User: The target is a DUF6985 domain-containing protein from Eubacteriales.

Target sequence: MSKEKFLIWGRAFELNVQYDCYEDEDILPAQKVAFAFFKGEADHILNSDQEIKKYCLENNGAEIGEVIDNIFKYVIPVSIFVKRDEKKHVVAVMCNYKFDIEHGIALLFVNEKLVQIGSQDIVS

Starting minibinder sequence: MLTKEEKEERHKLRRLLKMASFKLAYAEKLKASGGGGDEFDFIEEQIKVYEAKAKELKEALKQ

Modelled complex:
Amino acid sequence: MSKEKFLIWGRAFELNVQYDCYEDEDILPAQKVAFAFFKGEADHILNSDQEIKKYCLENNGAEIGEVIDNIFKYVIPVSIFVKRDEKKHVVAVMCNYKFDIEHGIALLFVNEKLVQIGSQDIVS
Amino acid sequence: MLTKEEKEERHKLRRLLKMASFKLAYAEKLKASGGGGDEFDFIEEQIKVYEAKAKELKEALKQ
Repeated sequence: MSKEKFLIWGRAFELNVQYDCYEDEDILPAQKVAFAFFKGEADHILNSDQEIKKYCLENNGAEIGEVIDNIFKYVIPVSIFVKRDEKKHVVAVMCNYKFDIEHGIALLFVNEKLVQIGSQDIVS
Repeated sequence: MLTKEEKEERHKLRRLLKMASFKLAYAEKLKASGGGGDEFDFIEEQIKVYEAKAKELKEALKQ
């Protein structure tokens, strides 16, 4: 299990990388490529906390209020998930979430662009 | 020999177990380092939830 360093929303993390892989199969070369492209763009695509703050306020604004000063009071990145796909780079940042400890938050990236924020179910 | 449907279900359970295990390890690391500060106030609740989930998934994988 490899660990990789990321700067996410202004804070450094060392995160495990989980490659989606069947029990009796190996990681696809395409998954390694997908992670490499994601890692190369990470500083750009993981810089802003605007979208994750918006998600939290839309879903739990009643508990939070109108403004989030420190996103890390609510959301902590935990791992990187690389889906099994040969045609697209599908990579998610998996996070713990204060208001849904069991399901958390996933930020789903396709070809190095954020396409969805939701519970961990969105990476299924 | 497992069916395709059984392989896919087992794959999903293994993925969820690894995810719960990573979350548990991270929460335990924060607790050991002095409680996470301003990041999460619910470290002990996190540990309980992730331990229970990991245990549930391990039992499901035995079947």

All structures and binding outcomes here are computed predictions, not assay measurements.

The first trial is K7S. How should its predicted binding rank against the parent, the best design so far?

Reply: Below the parent. K7, in the binder's first helix, forms a salt bridge with target D24, and serine has neither the charge nor the reach to keep it. The variant cannot be placed reliably on the target, however, so the contacts do not establish why it does worse.

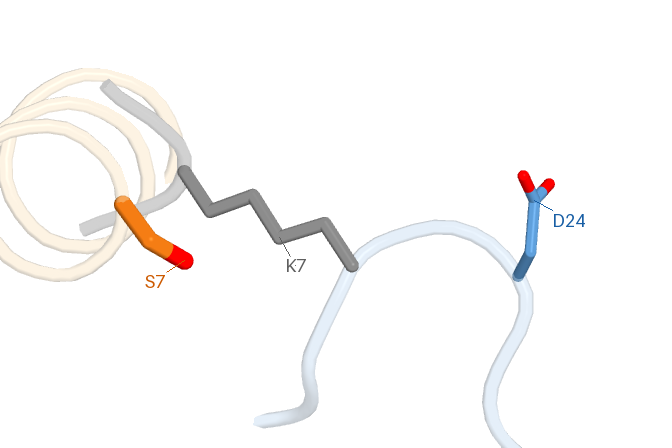
The K7S edit beside target D24, with the old side chain gray, the new one orange and the target residue blue. Each close-up shows one of several predicted models, with close polar atoms joined by dashes; the description keeps to bonds found in a majority of the models.

User: True or false: E39I, F40R and K53D together make a weaker predicted binder.

Reply: True, it is predicted to be weaker. In the parent's loop, E39 pairs with target R11 and touches I76, while F40 rests against target I76 and N96. K53, in the second helix, pairs with target E102. The variant's placement is uncertain. Repulsion is plausible, with R40 near the target's lysines and D53 near its E102, but no single edit can be blamed.

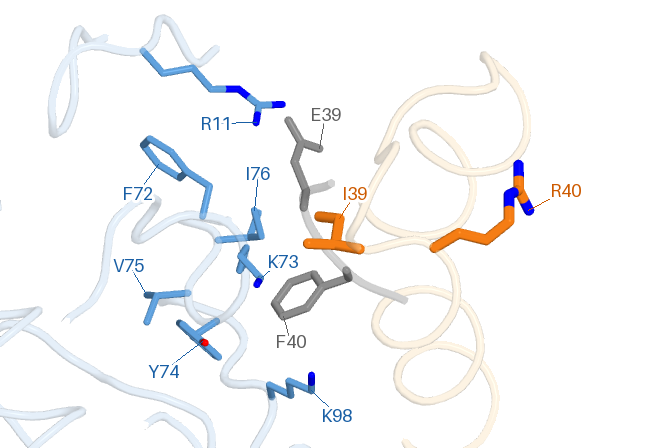
E39I and F40R, with target residues including R11, K73, I76 and K98.

User: True or false: D38Q, Y50L and K53Y would cost the binder some predicted binding.

Reply: False; predicted binding is retained, though without a gain the parent stays. Binder loop position 38 grazes target K73 either way. L50 keeps the tyrosine's contact with target I101 but loses its hydrogen bonds to N96 and the I101 backbone. Y53 lies against target E102 in place of the salt bridge. New contacts, including a hydrogen bond from binder Q46 to target N96, may compensate.

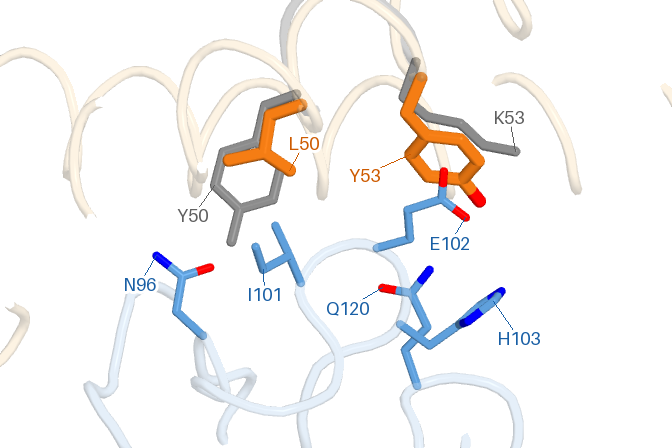
Y50L and K53Y near target N96, I101 and E102.

User: True or false: F22Q would boost the modelled affinity.

Reply: False; modelled affinity stays level. F22, in the first helix, covers target M1, N16 and Q18, whereas glutamine hydrogen-bonds to target S79. Binder R15 also gains a salt bridge with target D20. This patch seems to accept either an aromatic ring or a polar amide.

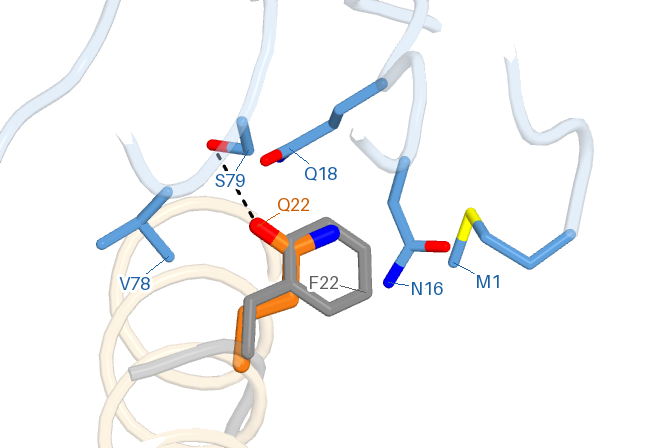
F22Q among target M1, N16, Q18, V78 and S79.

User: Is S33N expected to weaken or strengthen the association?

Reply: It is expected to do neither. Position 33, at the end of the binder's first helix, has no lasting contact with the target as serine or asparagine, which probably explains the indifference.

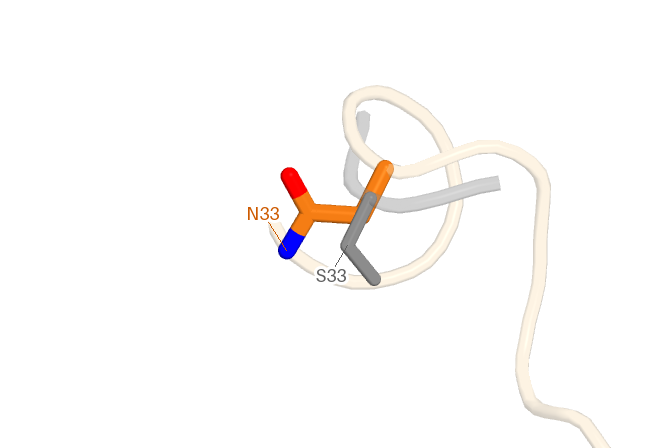
S33N, with no target residue close enough to draw.

User: Where should a variant with K7E, R10Q and M19P rank in predicted binding?

Reply: Below the parent. These first-helix edits remove the positive charges that pair with target D24 and E23, along with the methionine that meets target M94. No dependable bound structure emerges. Proline may distort the helix, and E7 may repel the acidic target loop, but the trial cannot separate these effects.

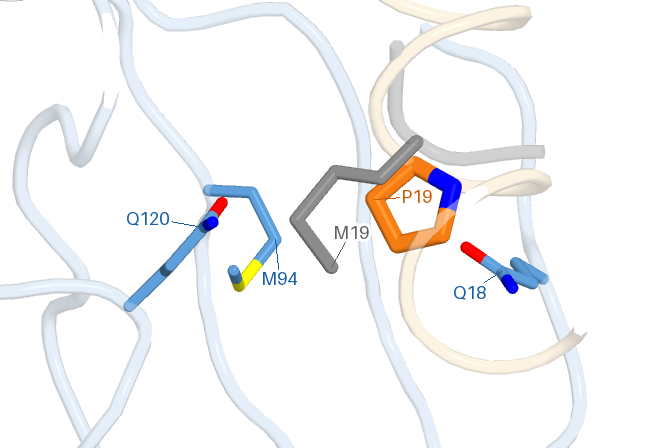
M19P with target Q18, M94 and Q120.

User: True or false: R14F weakens the binder in the predictions.

Reply: False; its predicted binding barely shifts. R14, in the first helix, hydrogen-bonds to the backbone of target C21 and leans on E23. Phenylalanine keeps only the E23 contact. Binder R15 gains its bridge to target D20 while binder K7 loses its bridge to D24, so the changes may roughly balance.

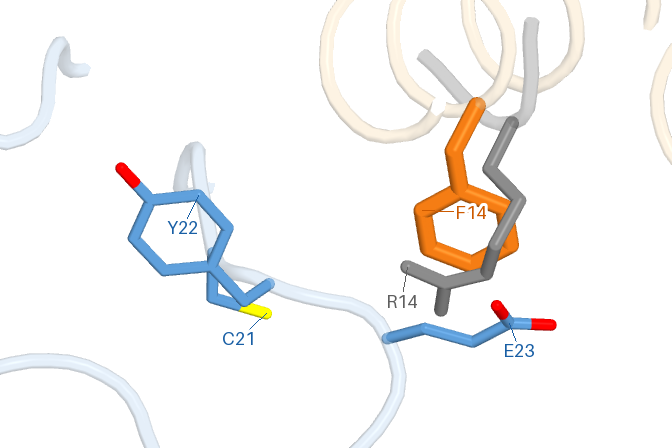
R14F beside target C21, Y22 and E23.

User: True or false: some computed binding would be lost with F40Y.

Reply: False; computed binding holds. The parent's F40 sits against target I76 and N96, while tyrosine finds no consistent partner. Binder K7 and H11 also lose contacts. The F40 packing therefore appears dispensable, although that does not mean any replacement is tolerated.

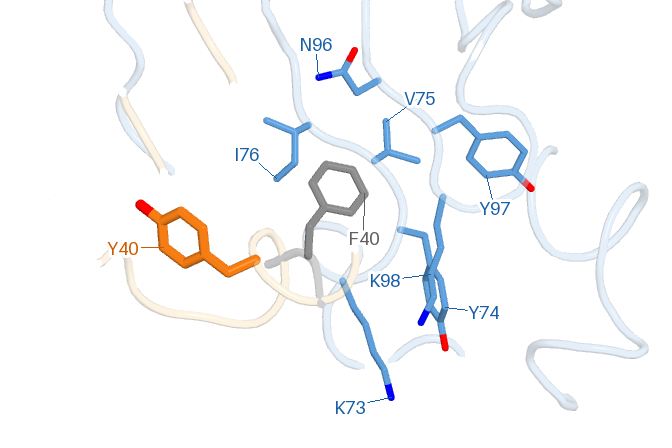
F40Y with nearby target residues, including I76, N96 and K98.

User: True or false: R14L would raise the predicted affinity.

Reply: False; predicted affinity is about the same. Like phenylalanine, leucine touches target E23 but cannot hydrogen-bond to the C21 backbone. Binder H11 loses contacts with target D20 and C21, while binder R15 pairs with D20. Both replacements suggest that position 14 can do without arginine's charge and hydrogen bond.

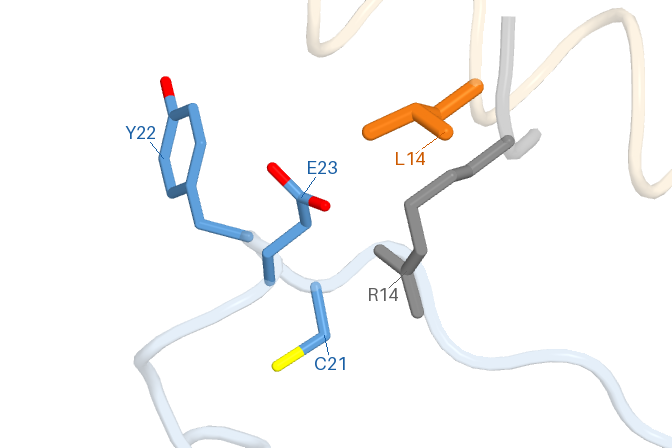
R14L beside target C21, Y22 and E23.

User: Do R10L, E39I and F40R weaken or strengthen the modelled association?

Reply: They weaken the modelled association. The edits remove the side chains that pair with target E23 and R11, and put a charge where F40 meets target I76 and N96. The new contacts are too uncertain to read. Both trials containing E39I and F40R do worse, which casts suspicion on that pair, though each includes another edit.

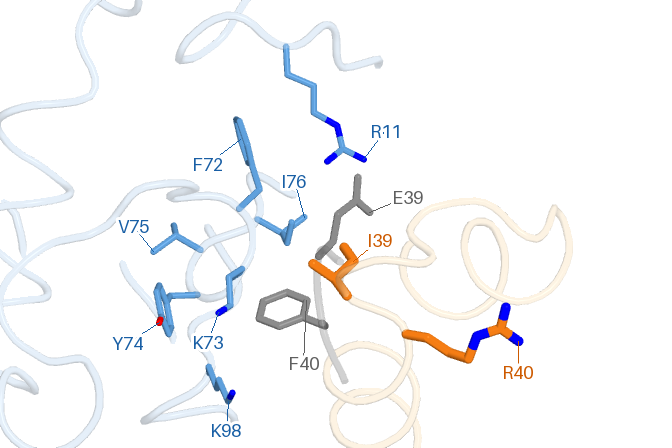
E39I and F40R near target R11, K98 and the stretch from F72 to I76.

User: How should L16Q rank against the parent in predicted binding?

Reply: Level with it. L16, in the first helix, only brushes target Q120, and glutamine makes no persistent contact. There seems to be little to lose here.

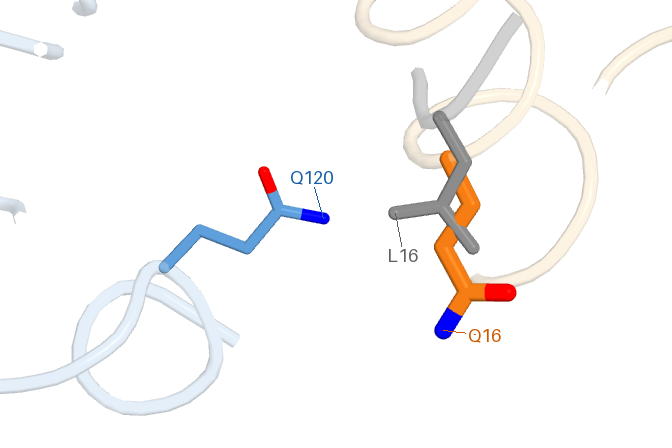
L16Q next to target Q120.

User: True or false: E45G is predicted to make a weaker binder.

Reply: False; predicted binding hardly moves. E45, in the second helix, lies against target I101, and glycine has no side chain to do so. Binder K18 now touches target Q18, and binder Q46 hydrogen-bonds to target N96, possibly offsetting the loss.

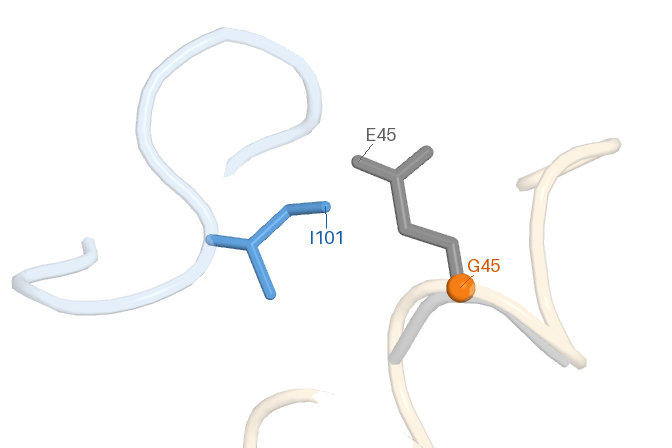
E45G next to target I101.

User: True or false: R10K, Y50L and K53Y would sacrifice some predicted binding.

Reply: False; predicted binding is preserved, and the starting design remains the parent. K10 lets go of target E23, but binder R14 takes over that salt bridge. L50 and Y53 again rest on target I101 and E102 without the original polar bonds. Packing may be enough at these two positions.

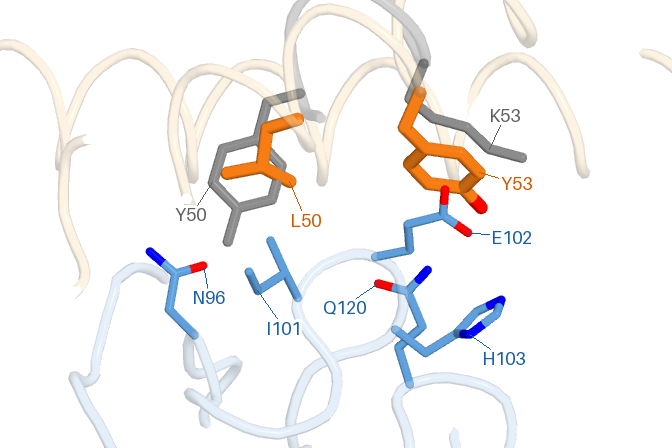
Y50L and K53Y with target residues including N96, I101 and E102.

User: True or false: M19Y would boost the computed affinity.

Reply: True, computed affinity rises greatly, and this variant becomes the parent. M19 touches M94 in a target strand, while tyrosine keeps that contact and also reaches target Q120. Its broad, rigid ring with a polar tip probably fits this partly hydrophobic, partly polar surface better.

The gain comes even though binder K7 and R10 lose their salt bridges and binder K29 approaches the like-charged target K3. The K7 bridge thus looks dispensable, which leaves the K7S result unexplained.

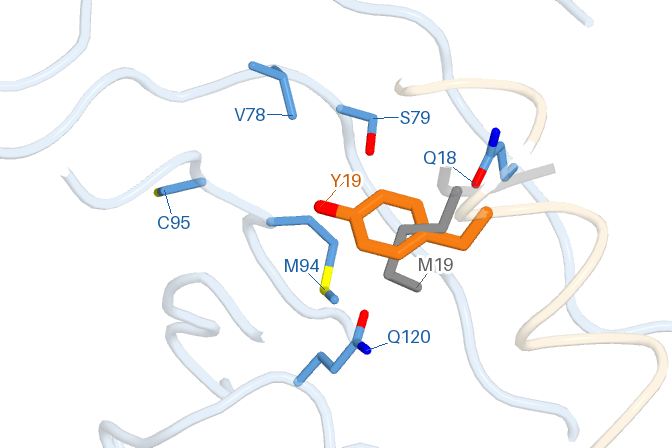
M19Y among target residues including V78, M94 and Q120.

User: Are K7R, D38E and E39F predicted to weaken or strengthen the association?

Reply: They are predicted to strengthen it, and all three join Y19 in the parent. Before the edits, binder E39 pairs with target R11 and touches K73, while D38 has no stable partner. Afterward, the longer E38 takes over the R11 bridge and meets target F72 and I76. F39 nestles among target K73, Y74, I76, N96, Y97 and K98, and binder K23 gains a hydrogen bond to the backbone of target E102.

The loop seems to keep its charge pair while adding a ring suited to the aromatic and aliphatic side chains nearby. Binder position 7 has no steady contact either way, so the loop edits are the likelier cause, though neither is isolated.

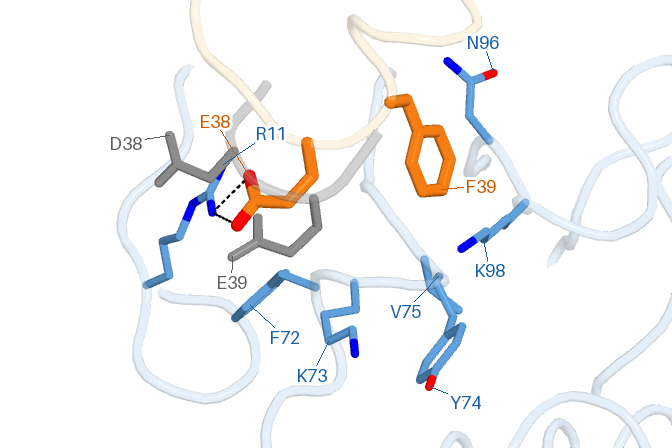
E39F and D38E, with the old binder laid onto the new pose, near target R11, F72, Y74, N96 and K98.

User: How should F42I rank against the parent in predicted binding?

Reply: Far above it, so the edit is kept. F42, in the binder's loop, contacts target K98, whereas isoleucine contacts both K98 and I101. Binder D41 also gains a salt bridge with K98, while F39 loses touch with target K73. The smaller, branched side chain may fit more snugly against I101 and leave room for the new charge pair.

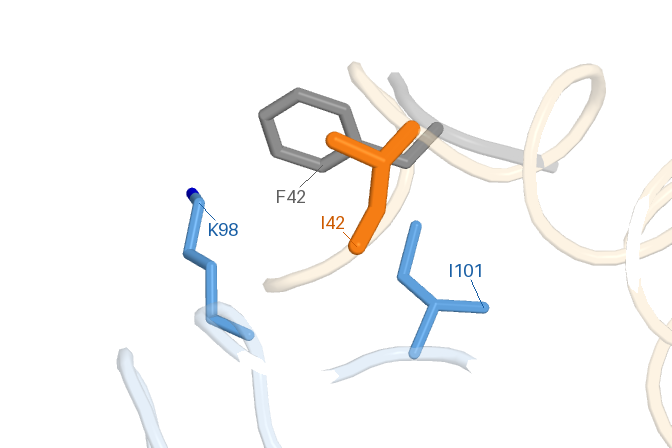
F42I with target K98 and I101.

User: Which design is best overall?

Reply: The one carrying K7R, M19Y, D38E, E39F and F42I. It is predicted to bind far better than the start, and its interface is modelled with confidence.

Final sequence: MLTKEEREERHKLRRLLKYASFKLAYAEKLKASGGGGEFFDIIEEQIKVYEAKAKELKEALKQ

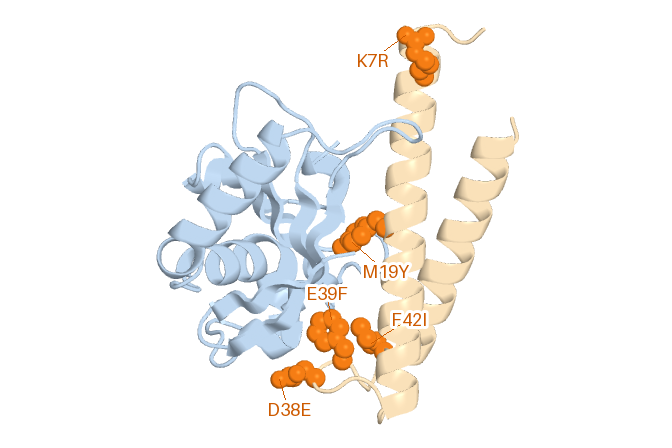
The whole final complex, with the target pale blue, the binder pale orange and side chains that differ from the start as orange spheres.

User: What does this target want from a binder?

Reply: The predictions most clearly favor tyrosine at binder position 19, spanning target M94 and Q120, and a compact, branched hydrophobic residue at 42, against target K98 and I101. They also favor, as a group, an acidic E38 facing target R11 and an aromatic F39 beside target Y74, I76 and Y97. Binder D41 adds a salt bridge to target K98.

In the first helix, binder E8, H11 and R14 meet the target loop from D20 to E23, while R15, K23 and Y26 contact target F81, E102 and V78, respectively. Of these, only R14 is varied, so the needs of the others are unknown. In the second helix, binder E45, Q46, V49, Y50 and K53 cover target I101 and E102. In the starting design, positions 14, 22, 45, 50 and 53 accept quite different side chains without predicted gain or loss.

The predictions disfavor serine at binder position 7, the combination of K7E, R10Q and M19P, and combinations containing E39I with F40R. Overall, they favor well-fitted packing at binder positions 19, 39 and 42, with acidic loop residues facing the target's positive charges.